The target was a type II toxin-antitoxin system HicA family toxin from Rhodocyclales.

Target sequence: MSNKAKQVARLRSLPADFTWDEATRLLKLCGFEQLKSKGGSGRKFRHGSGVKFFAHEPHPEPILKKYALEDLIEALQNAGEIE

Starting antibody Fv, numbered sequentially along each chain: VH: DVQLQESGPSLVKPSQTLSLTCSVTGDSITFFSWSWIRKFPGNRLEYMGYVNYMGRAYYNPSLKSRISITRDTSKNQYYLDLNSVTTEDTATYYCANQGLEYWGQGTLVTVSA VL: DIVLTQSPATLSVTPGNSVSLSCRASQSVGNDLHWYQQKSHESPRLLIKYSSELESGIPSRFSGSGSGTDFTLSINSVETEDFGMYFCQQDYERLSTFGGGTKLEIK

All complexes were modeled, and the binding outcomes drawn from them were predictions rather than measurements.

The first mutant carried heavy-chain T30D, at a CDR-H1 threonine that hydrogen-bonded to target K52. It came out ahead of the starting design in the prediction and became the reference. The aspartate formed a salt bridge with K52, suggesting that a negative charge suited this lysine better than a neutral hydroxyl did.

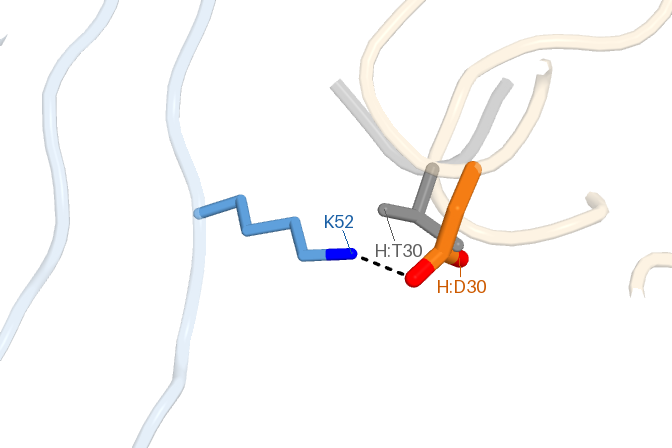
Heavy-chain T30D beside target K52, with the old side chain in gray, the new one in orange and the target residue in blue. These views use one predicted model apiece and draw its polar contacts as dashes; the description keeps to bonds found in a majority of the models.

Heavy-chain D27V replaced a CDR-H1 aspartate that formed a salt bridge with target K38. The predicted effect was about neutral, and the reference was kept. Valine made no lasting contact with the target, so the bridge to this loop lysine had probably contributed little.

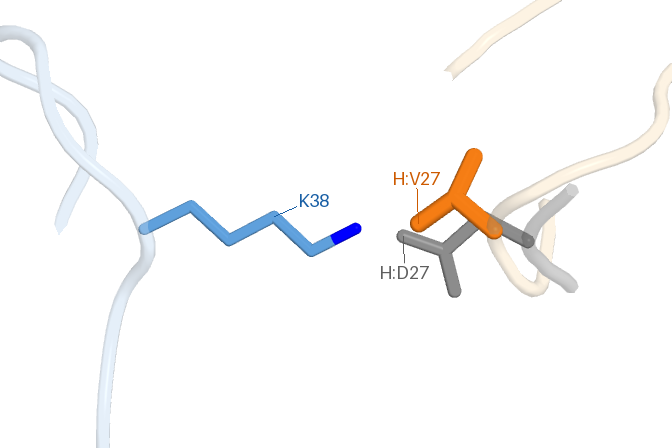
Heavy-chain D27V with target K38.

Heavy-chain D30E+Y53F was combined with light-chain E93M+R94F. Heavy-chain D30 had paired with target K52, and Y53 in CDR-H2 had rested on the target strand K52, F53 and F54. In CDR-L3, E93 had grazed target Y67, while R94 lay against it and formed salt bridges with target E70 and D71. The predicted effect was strongly negative, and the mutant was dropped. It could not be placed reliably on the target. Removing the arginine from an acidic helix face was a plausible cause, though not separable from the other mutations.

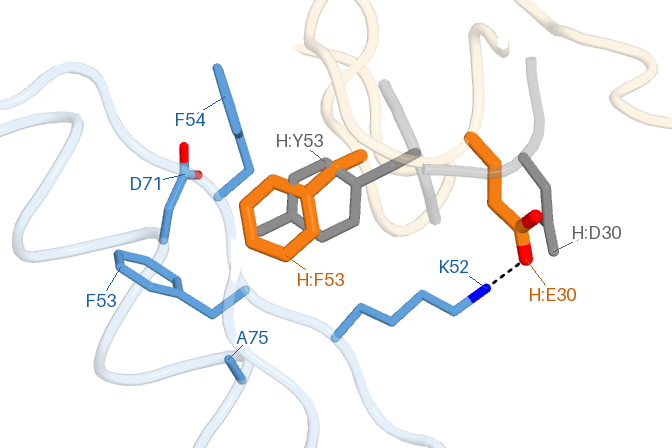
Heavy-chain D30E+Y53F with target K52, F53, F54, D71 and A75.

Heavy-chain R56Y and light-chain D91F altered a CDR-H2 arginine paired with target E74 and a CDR-L3 aspartate that made backbone hydrogen bonds with target K65 and Y67. This mutant was expected to be a weaker binder and was not kept. The tyrosine lay against E74 and hydrogen-bonded to it, and heavy-chain M54 reached target A75, but the phenylalanine only brushed K65 and Y67. Either the lost charge pair or the lost backbone bonds could have been responsible.

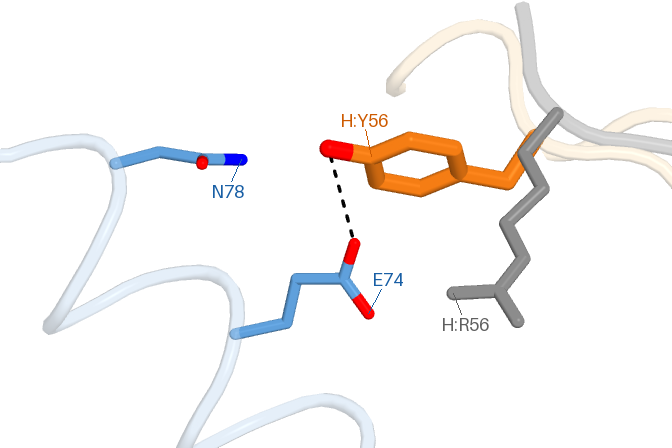
Heavy-chain R56Y with target E74 and N78.

Heavy-chain Y58K was tested with light-chain D32G+E53M. Y58 had only skimmed target D71 and E74, whereas D32 in CDR-L1 had formed a salt bridge with target K65, and E53 in CDR-L2 had packed against and hydrogen-bonded to target H59. The mutant came out far behind in the prediction and was discarded. Its binding geometry was uncertain, leaving no contacts to explain the result.

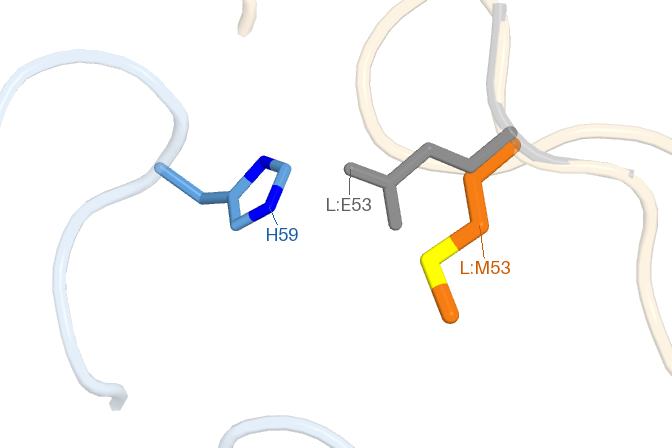
Light-chain E53M with target H59, with the mutant superimposed on the reference pose.

Heavy-chain F31M was joined with light-chain D32N+R94G. F31 in CDR-H1 had nestled against target L35, K44 and K52, D32 had paired with target K65, and R94 had engaged target Y67, E70 and D71. These mutations were expected to hurt considerably, so the reference stood. No dependable complex emerged. The loss of R94 was again a suspect, as was the loss of the aromatic ring at heavy-chain position 31.

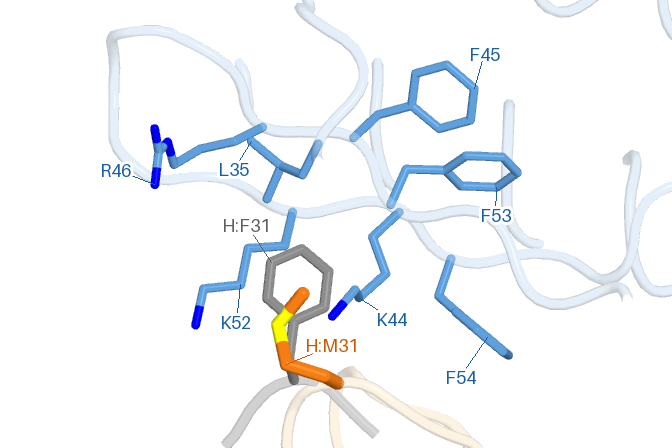
Heavy-chain F31M among target residues including L35, K44 and K52.

In heavy-chain D30Y+F31N with light-chain Y92E, the outgoing D30 had paired with target K52, F31 had covered target L35, K44 and K52, and Y92 had lightly touched target K65 and Y67. The mutant was expected to be a much weaker binder and was rejected. Its position on the target was unresolved, but stripping CDR-H1 of both a charge pair and a hydrophobic contact may have undermined the loop's hold.

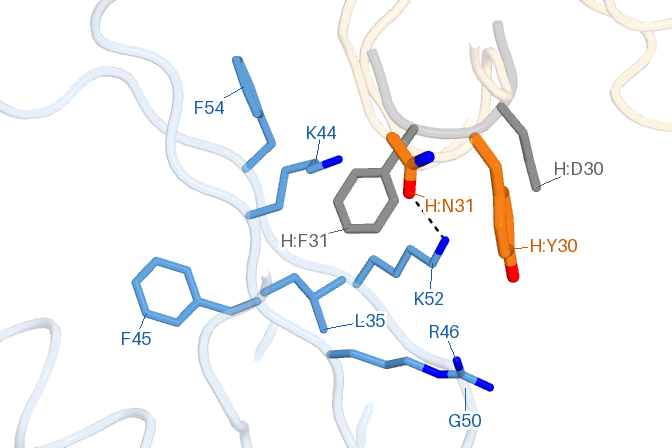
Heavy-chain D30Y+F31N with target residues including L35, K44, R46 and K52.

Heavy-chain F31H+Y58R+G99K was paired with light-chain D91Y. F31 had contacted target L35, K44 and K52, Y58 had grazed target D71 and E74, and G99 in CDR-H3 had just reached target H56. D91 had made backbone hydrogen bonds with target K65 and Y67. The predicted effect was negative, and the reference was unchanged. The histidine hydrogen-bonded to K44 and lay against it and target F54, the lysine packed against H56, and heavy-chain F32 reached target G42. The arginine found no stable partner, and the tyrosine only brushed K65 and Y67. The gains apparently did not offset the contacts lost at heavy-chain 31 and light-chain 91.

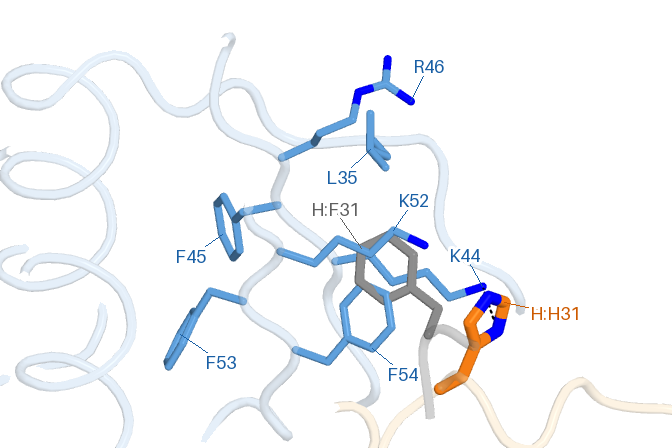
Heavy-chain F31H with target residues including L35, K44, K52 and F54.

Heavy-chain F32G+S33M changed a CDR-H1 phenylalanine that lay against target K44 and F54 and a serine with no persistent target contact. The pair was expected to help and entered the reference. Methionine now packed against F54, which glycine scarcely reached. Heavy-chain D27 switched its salt bridge from target K38 to K44, and light-chain D91 lost its backbone hydrogen bond with target K65. A flexible hydrophobic side chain at position 33 may have fitted F54 better, although neither mutation was tested alone.

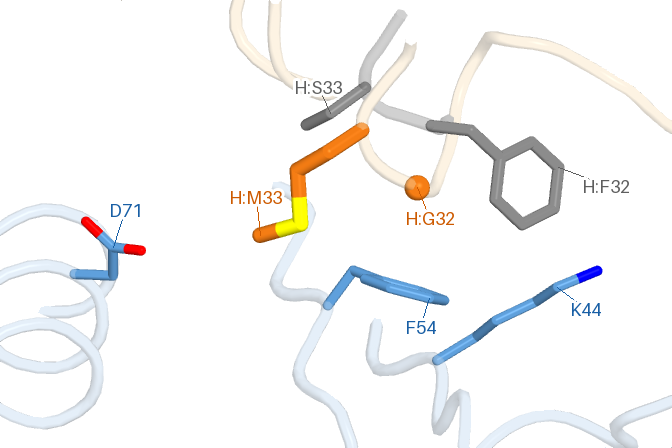
Heavy-chain F32G+S33M with target K44, F54 and D71.

Heavy-chain F31Y+G32H was combined with light-chain D32F. F31 had contacted target L35, K44, K52 and F54, G32 had grazed F54, and D32 had paired with target K65. The mutant came out roughly level in the prediction and was not adopted. Tyrosine kept most of the packing, exchanging F54 for target R46, while histidine met K44 and F54 and phenylalanine lay along K65. Heavy-chain M54 gained contact with target V51 and K52, but heavy-chain R71 approached the like-charged K52. Heavy-chain D27 lost its bridge to K44, and light-chain R94 its hydrogen bond to the target Y67 backbone. Gains and losses may have canceled.

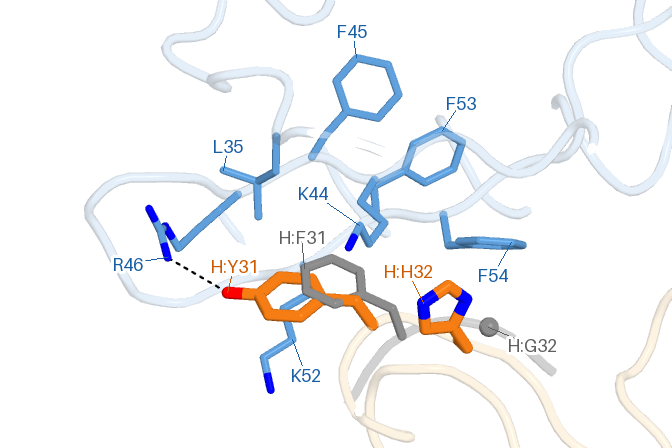
Heavy-chain F31Y+G32H with target residues including L35, K44, R46, K52 and F54.

Heavy-chain F31L+G32Y came with light-chain Y50W. F31 had rested on target L35, K44, K52 and F54, G32 had skimmed F54, and Y50 in CDR-L2 had leaned on target H59. The prediction put this mutant far behind, and it was set aside. Leucine retained all but the F54 contact, tyrosine covered K44 and F54 with a hydrogen bond to K44, and tryptophan touched H59 and target S41. Heavy-chain Q98 gained a hydrogen bond to target H56, while heavy-chain D27 lost its bridge to K44. These contacts did not readily explain so large a decline.

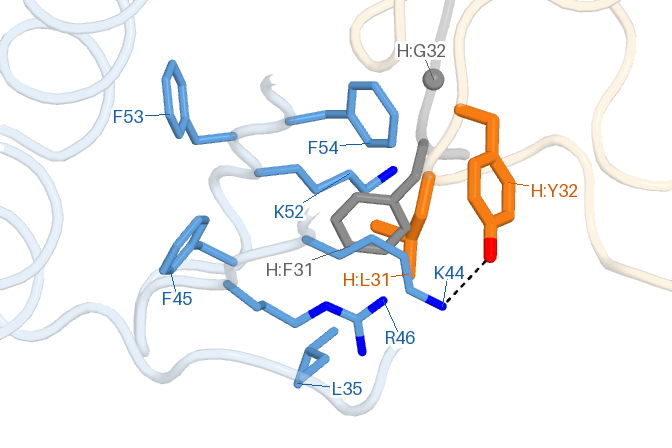
Heavy-chain F31L+G32Y with target residues including L35, K44, K52 and F54.

Heavy-chain Q98K+G99A was tested with light-chain D32F+Y92L. In CDR-H3, Q98 had lacked a steady partner and G99 had hardly reached target H56. D32 had paired with target K65, and Y92 had brushed target K65 and Y67. The predicted effect was positive, making this the reference. Lysine packed against and hydrogen-bonded to Y67, alanine met H56, and phenylalanine lay along K65, while leucine remained peripheral. Heavy-chain D30 and Y53 gained backbone hydrogen bonds with target K52. Closer engagement of CDR-H3 was a likely contributor, though it was not isolated.

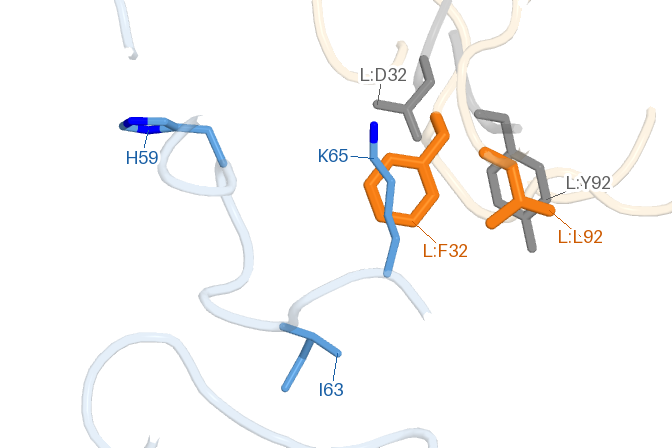
Light-chain D32F+Y92L with target H59, I63 and K65.

Heavy-chain D30Y+Y58F was joined with light-chain Y50F. D30 had held target K52 through packing, a backbone hydrogen bond and a salt bridge. Y58 had grazed target D71 and E74, and Y50 had rested on target H59 and P60. The mutations were expected to hurt and were not retained. Heavy-chain Y30 kept the packing and backbone bond but not the salt bridge, heavy-chain F58 made no stable contact, and light-chain F50 preserved its predecessor's packing. The missing charge pair was the likeliest cause, consistent with the T30D result.

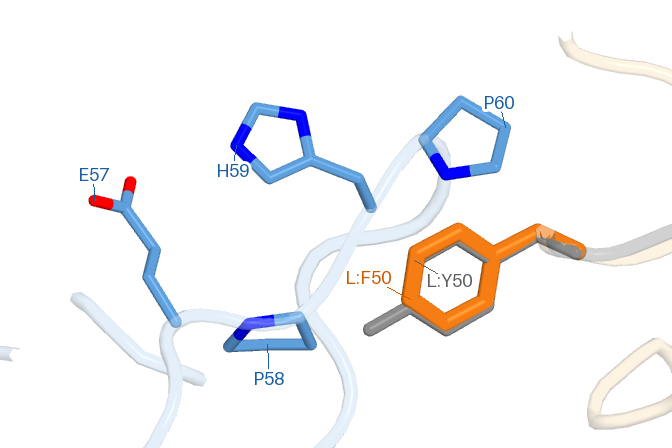
Light-chain Y50F with target E57, P58, H59 and P60.

Heavy-chain F31T+R56Y replaced the ring lying against target L35, K44, R46 and K52 and the arginine paired with target E74. The mutant came out behind in the prediction, leaving the reference in place. Threonine reached only K44, tyrosine merely packed against E74, and heavy-chain Y102 lost a hydrogen bond to the backbone of target G39. Both the reduced hydrophobic cover and the lost salt bridge could have mattered.

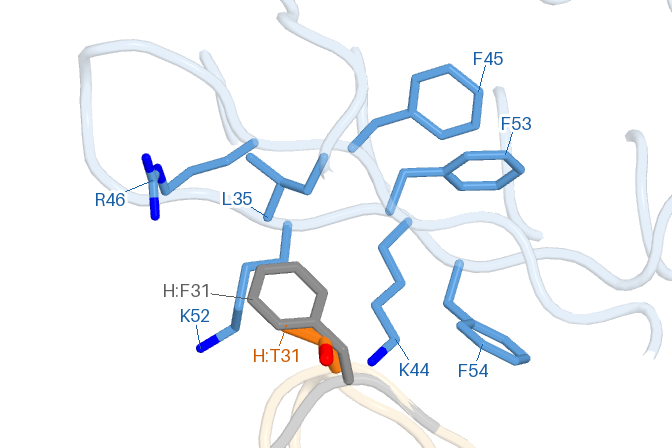
Heavy-chain F31T with target residues including L35, K44, R46 and K52.

Heavy-chain M54V and light-chain E53S shortened side chains that had rested on target E74 and H59, respectively. This mutant was expected to be a stronger binder and became the reference. Valine made no sustained target contact, and serine lay against target P60. The contacts offered no clear explanation, although shorter side chains may have been easier to accommodate.

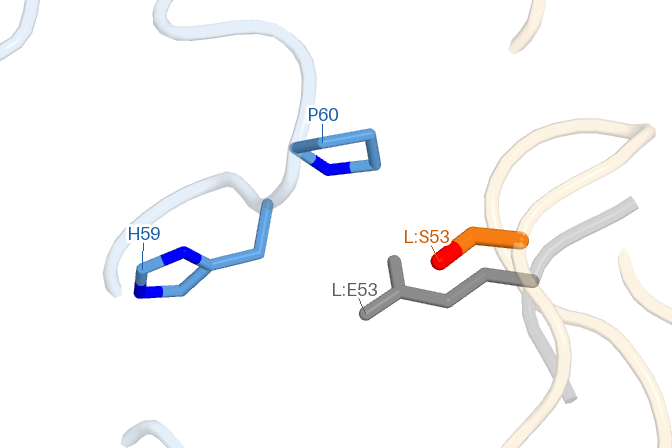
Light-chain E53S with target H59 and P60.

Heavy-chain D30W+N97S was combined with light-chain D91A. D30 had formed a salt bridge and a backbone hydrogen bond with target K52, D91 by this stage did the same with target K65, and N97 had grazed target H56. A large negative effect was predicted, and the mutant was dropped. Both backbone bonds survived, but both salt bridges disappeared. Tryptophan lay against target R46 and K52, serine had no steady contact, and heavy-chain K98 no longer packed against target Y67. Added bulk probably could not replace charge pairing with the lysines.

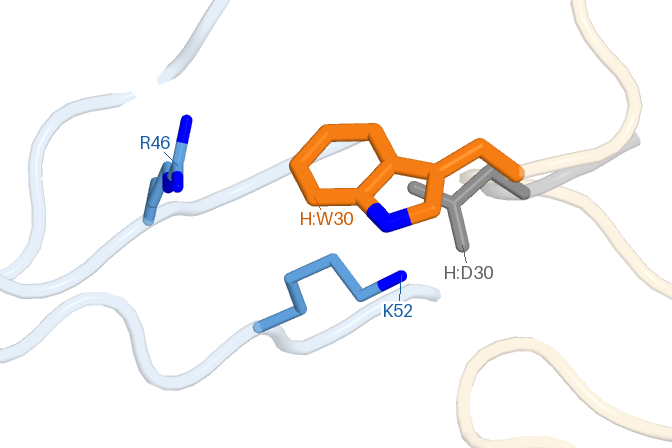
Heavy-chain D30W with target R46 and K52.

Heavy-chain S28D+I29V altered CDR-H1 residues without stable target contacts, and the accompanying light-chain F32V replaced the ring lying along target K65. The mutant came out ahead in the prediction and was taken as the reference. Heavy-chain D28 only grazed target K44, V29 stayed uninvolved, and light-chain V32 just reached K65. Heavy-chain E101 gained packing against target S41, while heavy-chain F31 lost contact with target R46. Extra negative charge near K44 may have helped, but the direct contacts did not account for the gain.

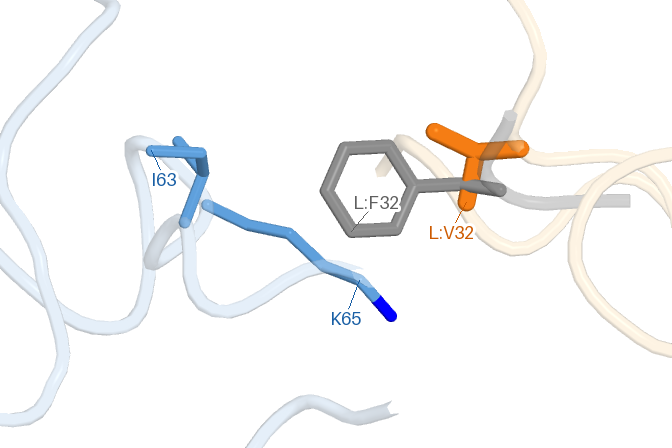
Light-chain F32V with target I63 and K65.

Heavy-chain G32Y and light-chain D91N changed a glycine that skimmed target F54 and an aspartate that held target K65 by a salt bridge and a backbone hydrogen bond. They were expected to hurt greatly and were not kept. Tyrosine packed against target K44 and F54, asparagine retained only the backbone bond, and heavy-chain E101 lost its packing against target S41. The lost charge and the added bulk were both plausible causes, since heavy-chain G32Y and replacements of light-chain D91 had each appeared in earlier unfavorable mutants.

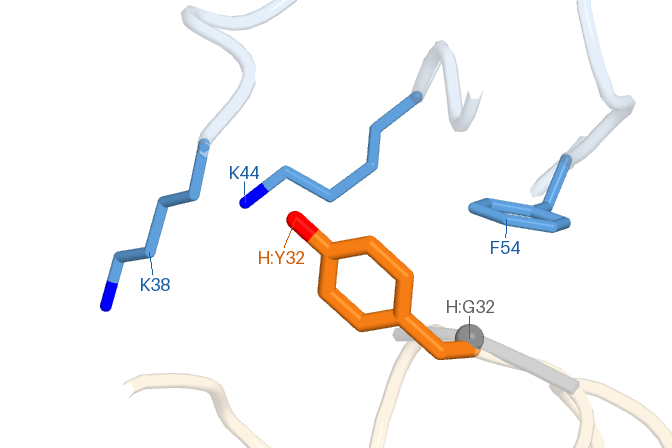
Heavy-chain G32Y with target K38, K44 and F54.

The best design overall differed from the start by heavy-chain S28D+I29V+T30D+F32G+S33M+M54V+Q98K+G99A and light-chain D32V+E53S+Y92L. It was expected to be a much stronger binder than the starting Fv, and its interface was modeled with confidence.

Final sequence: VH: DVQLQESGPSLVKPSQTLSLTCSVTGDDVDFGMWSWIRKFPGNRLEYMGYVNYVGRAYYNPSLKSRISITRDTSKNQYYLDLNSVTTEDTATYYCANKALEYWGQGTLVTVSA VL: DIVLTQSPATLSVTPGNSVSLSCRASQSVGNVLHWYQQKSHESPRLLIKYSSSLESGIPSRFSGSGSGTDFTLSINSVETEDFGMYFCQQDLERLSTFGGGTKLEIK

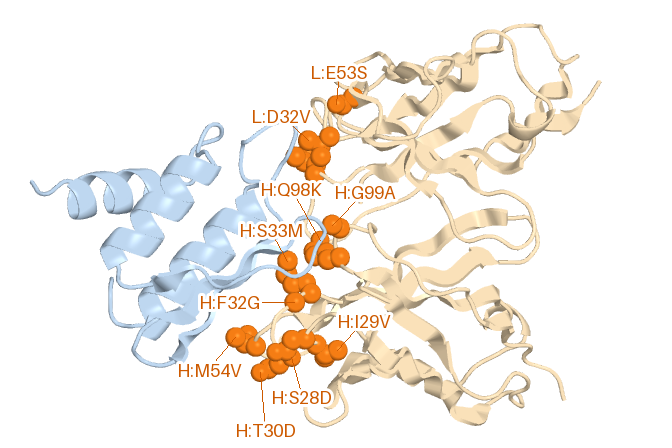
The final complex, with the target in pale blue, the binder in pale orange and side chains that differ from the start as orange spheres.

Overall, the predictions favored complementary charges around a hydrophobic patch on the target strands. Aspartates at heavy-chain 30 and light-chain 91 met target K52 and K65, while arginines at heavy-chain 56 and light-chain 94 faced the acidic target helix bearing E70, D71 and E74. Of these, only heavy-chain D30 was supported by a single mutation. The patch around target L35, K44, K52 and F54 was best served by aromatic rings at heavy-chain 31 and 53, with glycine at 32 and methionine at 33. Heavy-chain K98 and A99 engaged target Y67 and H56, heavy-chain E101 and Y102 held the target loop from G39 to S41, and light-chain Y50 covered target H59 to E61.

Not every salt bridge was needed: the one from heavy-chain D27 to target K38 was dispensable, and light-chain 32 accepted hydrophobic residues. The predictions disfavored mutants that replaced heavy-chain D30 or R56 or light-chain D91 or R94, put anything smaller than phenylalanine at heavy-chain 31, or placed tyrosine at heavy-chain 32, although each of these was seen only alongside other mutations.